# Mutating a minibinder against a cyanobacterial DUF4327 protein

Target sequence: MAVLERYCISDFQDEVRALVARGSVGRQQRIYELKRFFDDRQWPEVEHLLNEYDYLLRGRIIDLVGAECWTND

Starting binder sequence: SRAMLRMYRRDLDQLLRLIRAVAGTDDLAAKRDYVNDHDYLMERLRALGSPAARRAYERYYREGAAPIDRFRRILAAAQ

Predicted structure:
């Protein structure tokens, strides 16, 4: 998390979308599998952010980033 | 922190509710997901280290030990 203290959920979601596009993670993997892309100091901040927006760490990456691929309108 | 402890406990409570369903299926992927989810959350509790987190760790370890051991053995035998 190189972004300032105002790093918001949409910034995080955009980073995750980039990881998916590169093939670094899959949309069916658990959100907590993103931990390997963050160091031990950053990851608790990510977990806190996810909790603030009511995302479950055992949820799937599609739940975090995903309805846009399924939306036809 | 206390917010983090509540989050990990919420997810672990959900896993406890899934034990019978996961045990009742032949789906190895479901058993592997359960074990991985459980192991992640237990390690996060251990890393918090507070007295409340240690009590939570002991509770969830005790309540999950038998099904986790069974799932691990099934997964190992399937290799």
């Amino acid at each position: 998390m190189a972004v300032l203290e105002r790093y918001c959920i949409s910034d995080f979601q955009d980073e995750v979308r980039a990881l998916v596009a590169r093939g670094s993670v899959g949309r069916q993997q658990r959100i907590y599998e993103l931990k390997r892309f963050f160091d031990d100091r950053q990851w608790p901040e990510v977990e806190h952010l996810l909790n603030e927006y009511d995302y479950l760490l055992r949820g799937r990456i599609i739940d975090l980033v995903g309805a846009e691929c399924w939306t036809n309108d | 922190s206390r917010a983090m402890l509540r989050m990990y406990r919420r997810d672990l409570d959900q896993l406890l509710r899934l034990i019978r369903a996961v045990a009742g299926t032949d789906d190895l992927a479901a058993k592997r997901d359960y074990v991985n989810d459980h192991d992640y959350l237990m390690e996060r509790l251990r890393a918090l280290g507070s007295p409340a987190a240690r009590r939570a760790y002991e509770r969830y370890y005790r309540e999950g030990a038998a099904p986790i051991d069974r799932f691990r053995r099934i997964l190992a035998a399937a290799q």

The target is a DUF4327 domain-containing protein from Cyanophyceae. Its site combines helical residues, including Tyr32, Trp43, Pro44, Glu47, His48 and Asn51, with loop residues such as Arg30, Leu56, Leu57, Arg58 and Arg60. The 79-residue binder faces it with helices 1 and 2.

All structures and binding effects here are computed, not measured. Each mutant is made from and compared with the parent, the best design so far.

## 1. Met4Leu

I'm tempted to drop Met4Leu from the panel. Would I miss a better predicted binder?

Prediction: Yes, keep it; it binds better and becomes the parent. In binder helix 1, Met4 rests against target Glu47, whereas leucine also meets Pro44 and His48. The branched side chain may fit this helical surface more comfortably.

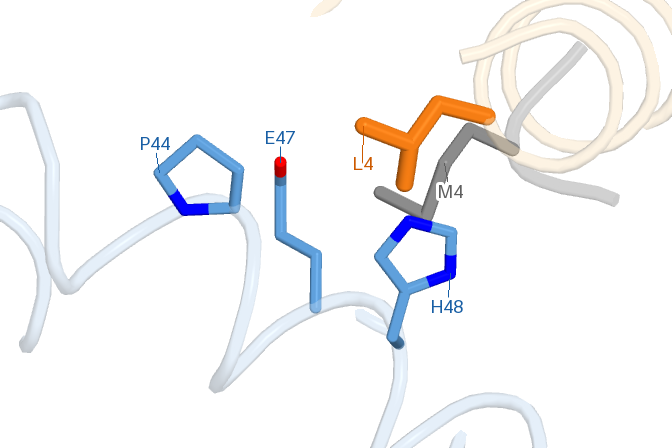
Met4Leu, with the old side chain gray, the new one orange, and target Pro44, Glu47 and His48 blue. Each close-up shows one of several predicted models, with close polar atoms joined by dashes; the text counts only contacts that most of the models share.

## 2. Leu15Val

Claim: Leu15Val and the parent have about equal predicted affinity. True or false?

Prediction: False; the mutant binds better and is carried forward. Leu15, in helix 1, lies against target Arg58, which valine only grazes. Binder Gln14 now settles against that arginine, so the smaller side chain may help by making room.

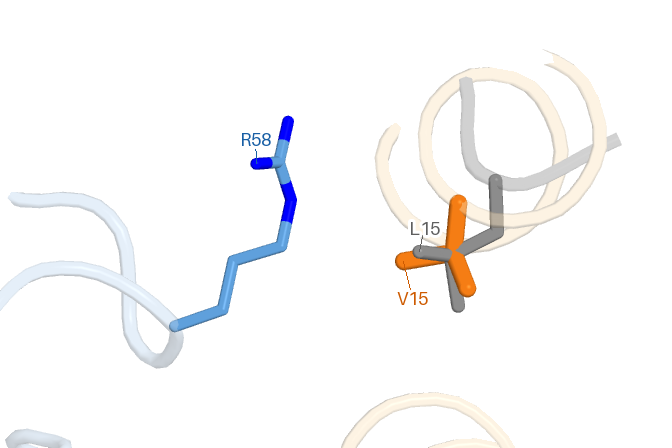
Leu15Val beside target Arg58.

## 3. Leu4Asn

Would Leu4Asn be expected to bind less well than the parent?

Prediction: No, about as well, and Leu4 stays. Asparagine trades packing against target Pro44, Glu47 and His48 for a hydrogen bond to the Pro44 backbone. Binder Arg10 gains a hydrogen bond to target Asn51, while binder Ser1 loses one to His48. These changes may roughly cancel.

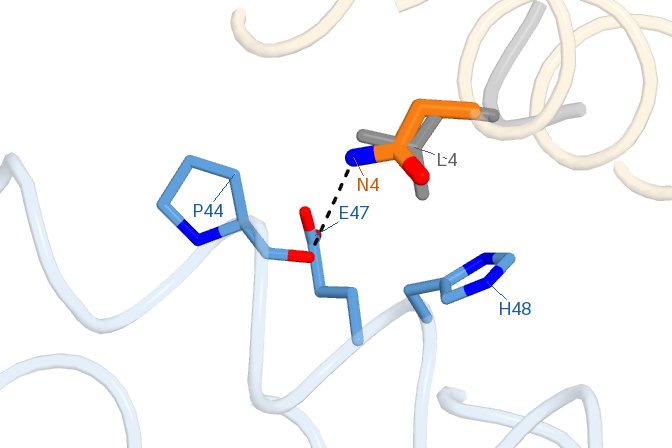
Leu4Asn with target Pro44, Glu47 and His48.

## 4. Asp37Lys

So if I introduce Asp37Lys, does computed binding go down?

Prediction: Yes, it drops sharply. Asp37, in helix 2, forms a salt bridge with target Arg30, hydrogen-bonds to Tyr32 and lies against Arg58. The mutant cannot be placed reliably, so its contacts are unknown, but a positive charge near two arginines is probably repelled.

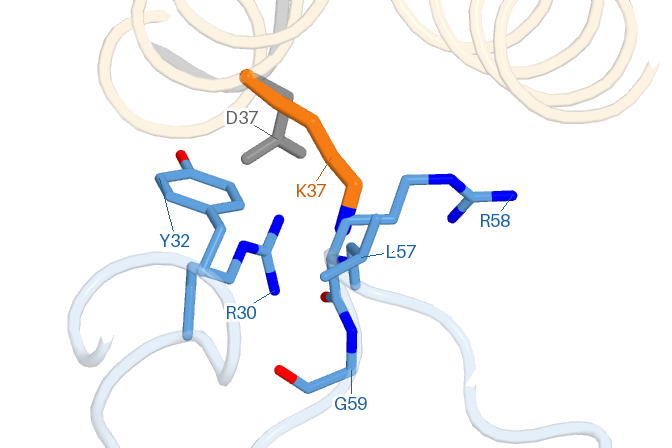
Asp37Lys laid onto the parent's pose, with target Arg30, Tyr32, Leu57 and Arg58.

## 5. Leu4Met

Would skipping Leu4Met mean missing a better predicted binder?

Prediction: No, skip it; binding declines. This time methionine meets target Pro44, Glu47 and His48 just as leucine does, so merely touching them is not enough. Binder Ser1 loses its hydrogen bond to His48, but that also happens with the tolerated asparagine. The contacts leave the decline unexplained.

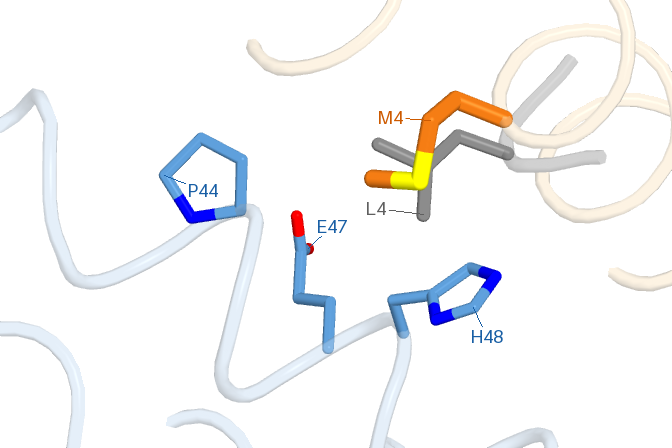
Leu4Met with target Pro44, Glu47 and His48.

## 6. Met7His

Claim: Met7His leaves modelled binding about the same. True or false?

Prediction: False; the mutant binds far worse. Met7, in helix 1, sits against target Asn51 and Leu57. Histidine keeps both contacts and adds a hydrogen bond to Asn51, so its contacts do not account for the loss. A rigid, polar ring may suit the surface of Leu57 less than flexible methionine does.

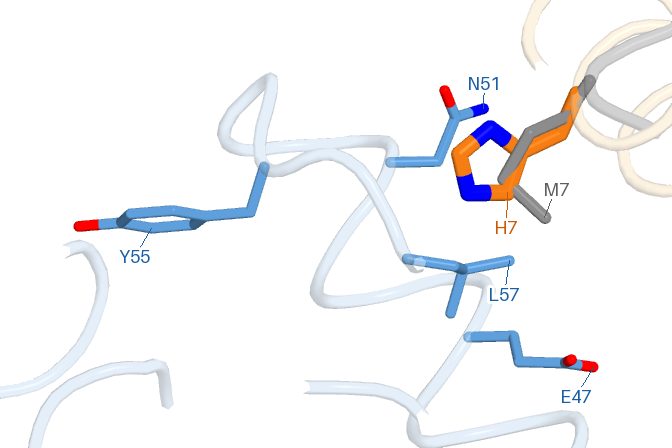
Met7His with target Glu47, Asn51, Tyr55 and Leu57.

## 7. Asp11Asn

Is Asp11Asn predicted to bind less well than the parent?

Prediction: Yes, far less well. Asp11, in helix 1, only brushes target Leu56 and Arg58, and asparagine only brushes Leu57. Such faint contacts explain little, though losing a negative charge near Arg58 may matter.

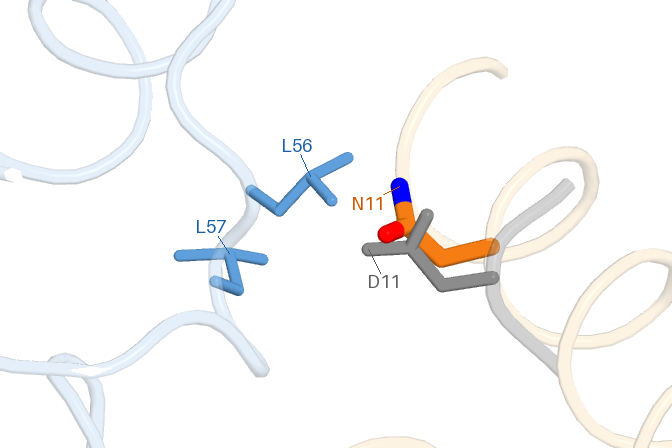
Asp11Asn near target Leu56 and Leu57.

## 8. Asp11Glu

If I introduce Asp11Glu instead, does predicted binding fall?

Prediction: No, it rises, and this mutant becomes the parent. Glutamate nestles against target Leu56 and Leu57 and hydrogen-bonds to the backbone of Leu57 and Arg58. Binder Tyr8 also gains contact with Leu57. One extra methylene apparently lets the carboxylate reach a loop that aspartate only approaches.

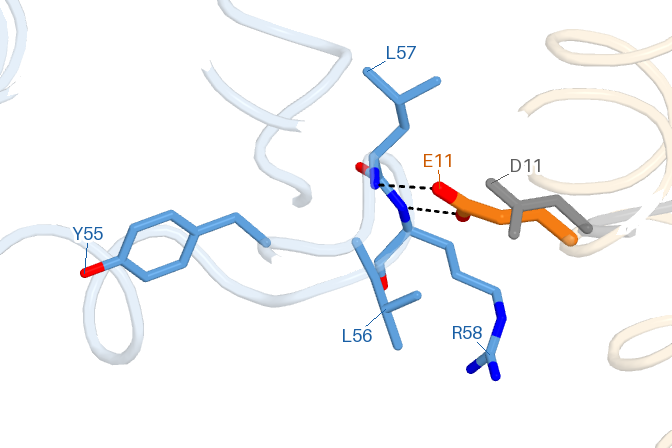
Asp11Glu with target Tyr55, Leu56, Leu57 and Arg58.

## 9. Leu41Ala

Suppose I leave out Leu41Ala. Do I lose a better predicted binder?

Prediction: No, leave it out; binding weakens. Leu41, in helix 2, skims target Leu57, while alanine makes no lasting contact. Binder Glu11 also swaps its hydrogen bond to the target Arg58 backbone for a salt bridge. Leucine may support the arrangement of its neighbors.

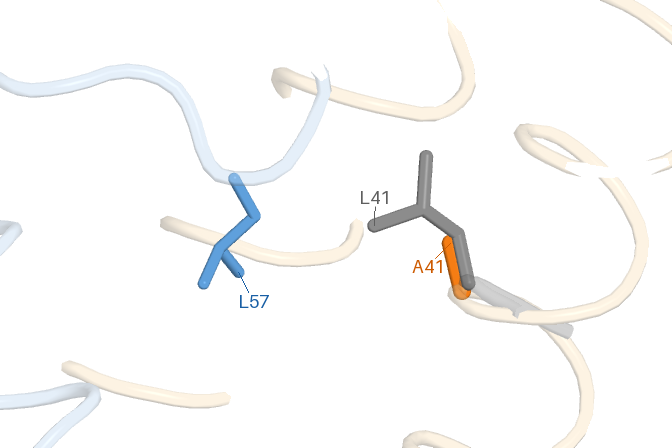
Leu41Ala near target Leu57.

## 10. Gly64Ala

Claim: Gly64Ala and the parent are expected to bind about equally. True or false?

Prediction: True, about equally, so the parent stands. Position 64 lies in binder helix 3, where neither residue engages the target. Alanine generally favors helices more than glycine does, but brings no evident benefit here.

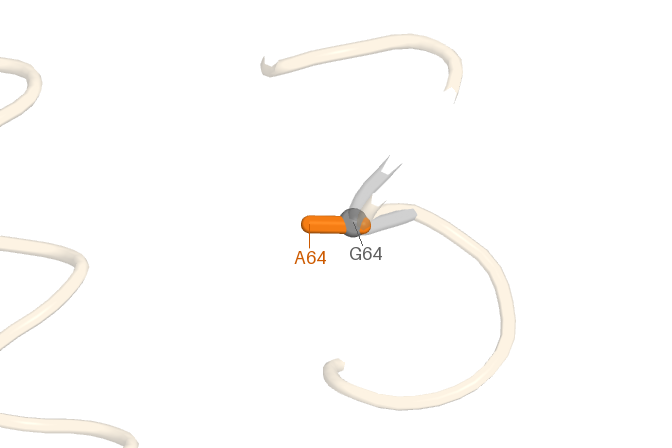
Gly64Ala, with no target residue close enough to draw.

## 11. Ala21Gly

Would Ala21Gly have weaker modelled binding than the parent?

Prediction: No, it binds about as well, and Ala21 stays. Neither residue holds a contact with the target from this part of helix 1, which probably makes the methyl group dispensable.

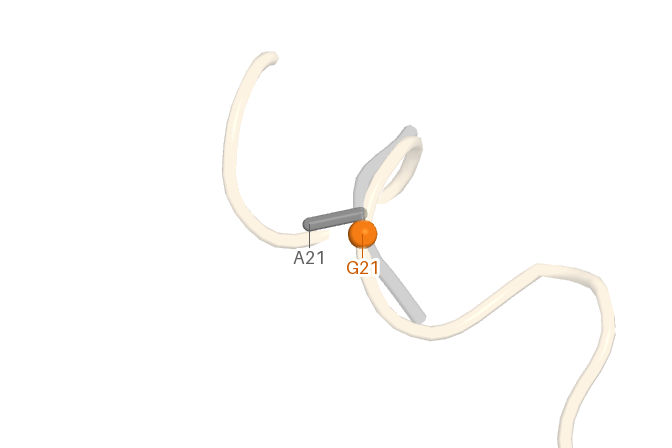
Ala21Gly, with no target residue near enough to show.

## 12. Ala3Asn

So if I make Ala3Asn, does computed binding go down?

Prediction: No, it holds steady, and the parent is retained. Near the start of helix 1, both residues merely graze target His48 and Asn51. The new amide finds no hydrogen-bond partner on the target.

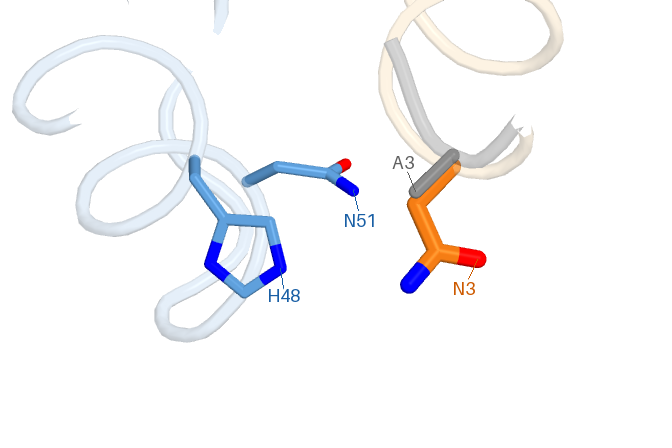
Ala3Asn near target His48 and Asn51.

## 13. Ser1Leu

I'm tempted to drop Ser1Leu. Would that cost me a better predicted binder?

Prediction: No, drop it; binding declines. At the binder's N-terminus, Ser1 hydrogen-bonds to target His48, which leucine hardly contacts. The likely cost is a polar interaction lost with little packing in return.

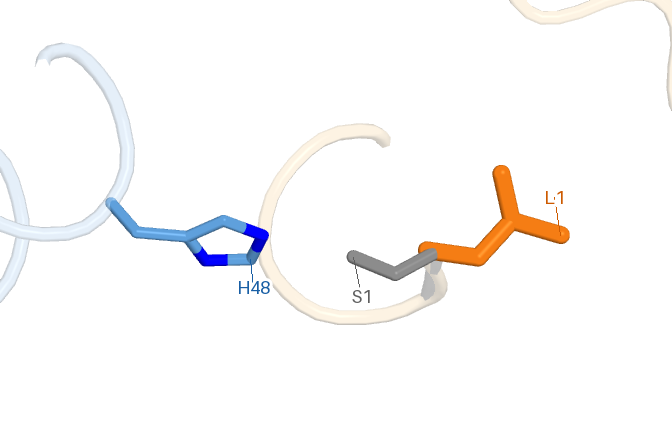
Ser1Leu beside target His48.

## 14. Asp37Leu

Claim: Asp37Leu roughly matches the parent in predicted binding. True or false?

Prediction: False; the mutant binds worse. Leucine still lies against target Tyr32 and Arg58, but gives up the Arg30 salt bridge and the hydrogen bonding to Tyr32. The penalty is milder than lysine's on an earlier parent, consistent with removing the charge costing less than reversing it.

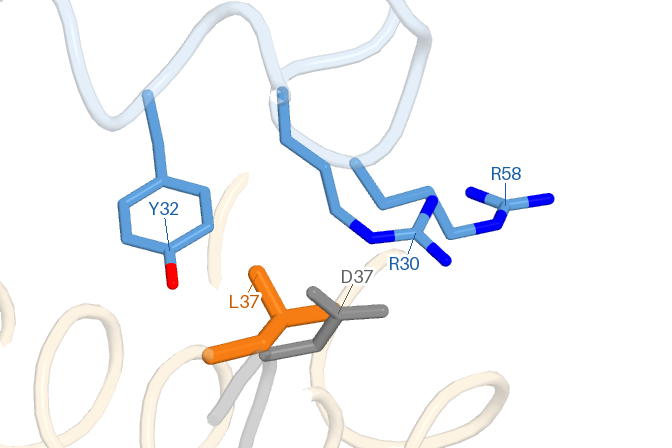
Asp37Leu with target Arg30, Tyr32 and Arg58.

## 15. Tyr40Arg

Would Tyr40Arg be expected to bind less well than the parent?

Prediction: Yes, far less well. Tyr40, in helix 2, presses against target Tyr32 and Leu57 and hydrogen-bonds to Trp43 and Glu47. No trustworthy arrangement emerges for the mutant. Arginine presumably cannot replace the combination of an aromatic ring and a well-placed hydroxyl.

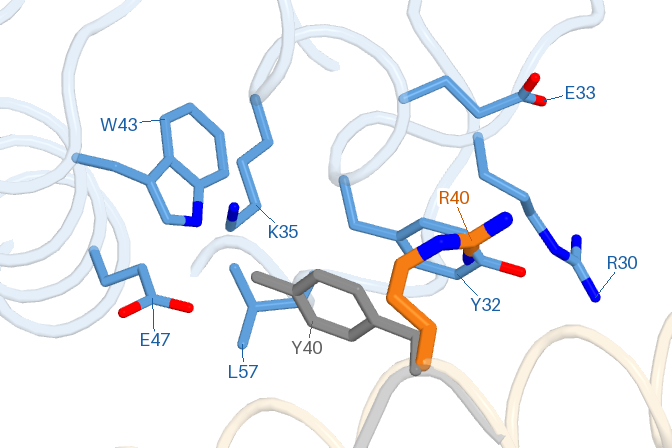
Tyr40Arg laid onto the parent's pose, with target residues including Tyr32, Trp43, Glu47 and Leu57.

## 16. Glu11Leu

If I introduce Glu11Leu, does modelled binding go down?

Prediction: Yes, it drops. Leucine leans on target Arg58 but loses glutamate's backbone hydrogen bonds and its packing with Leu56 and Leu57. Binder Gln14 also loses its hydrogen bond to Arg58. Together, the mutants at position 11 suggest that both charge and reach matter.

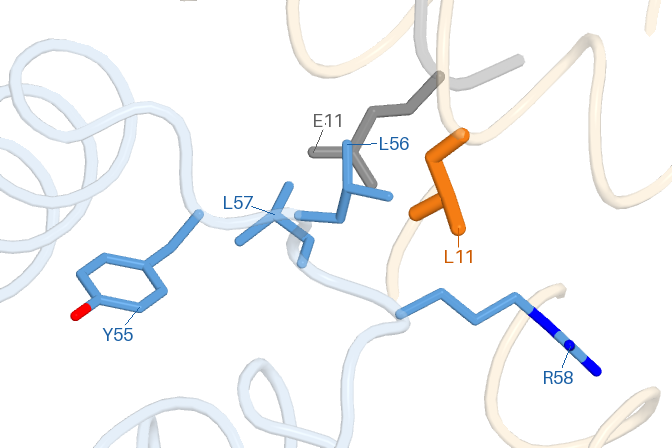
Glu11Leu with target Tyr55, Leu56, Leu57 and Arg58.

## 17. Tyr8Asn

Would dropping Tyr8Asn mean missing a better predicted binder?

Prediction: No, drop it; binding declines steeply. Tyr8, in helix 1, hydrogen-bonds to target Glu47 and rests against both Glu47 and Leu57. Asparagine keeps none of these contacts, probably because it is too short to span the gap.

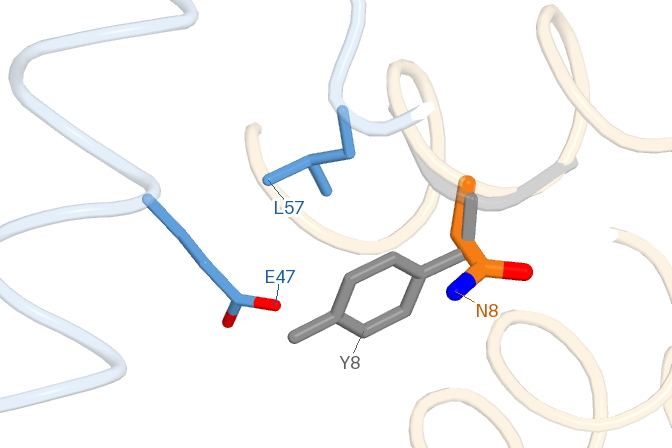
Tyr8Asn with target Glu47 and Leu57.

## What this target wants

The best design is mutant 8, which carries Met4Leu, Asp11Glu and Leu15Val and is predicted to bind far better than the start.

Final binder sequence: SRALLRMYRRELDQVLRLIRAVAGTDDLAAKRDYVNDHDYLMERLRALGSPAARRAYERYYREGAAPIDRFRRILAAAQ

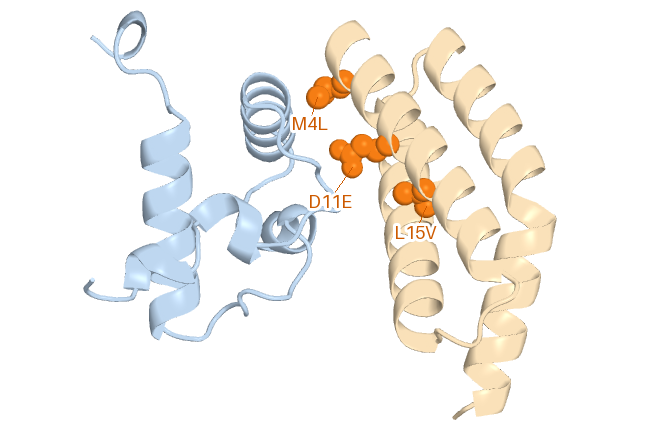
The final complex, with the target pale blue, the binder pale orange, and the Met4Leu, Asp11Glu and Leu15Val side chains as orange spheres.

The predictions favor acidic binder residues facing the target's arginine-bearing loops: Asp37 beside Arg30 and Tyr32, and Glu11 reaching the backbone of Leu57 and Arg58. They also favor tyrosines at binder positions 8 and 40, each engaging target Glu47 and Leu57, with Met7 alongside.

Around this core, they prefer serine at binder position 1, leucine or asparagine over methionine at 4, valine over leucine at 15, and leucine over alanine at 41. Positions 3, 21 and 64 tolerate the mutations tried.

The predictions argue against neutralizing Asp37 or Glu11, placing lysine at 37 or histidine at 7, and trading Tyr8 for asparagine or Tyr40 for arginine.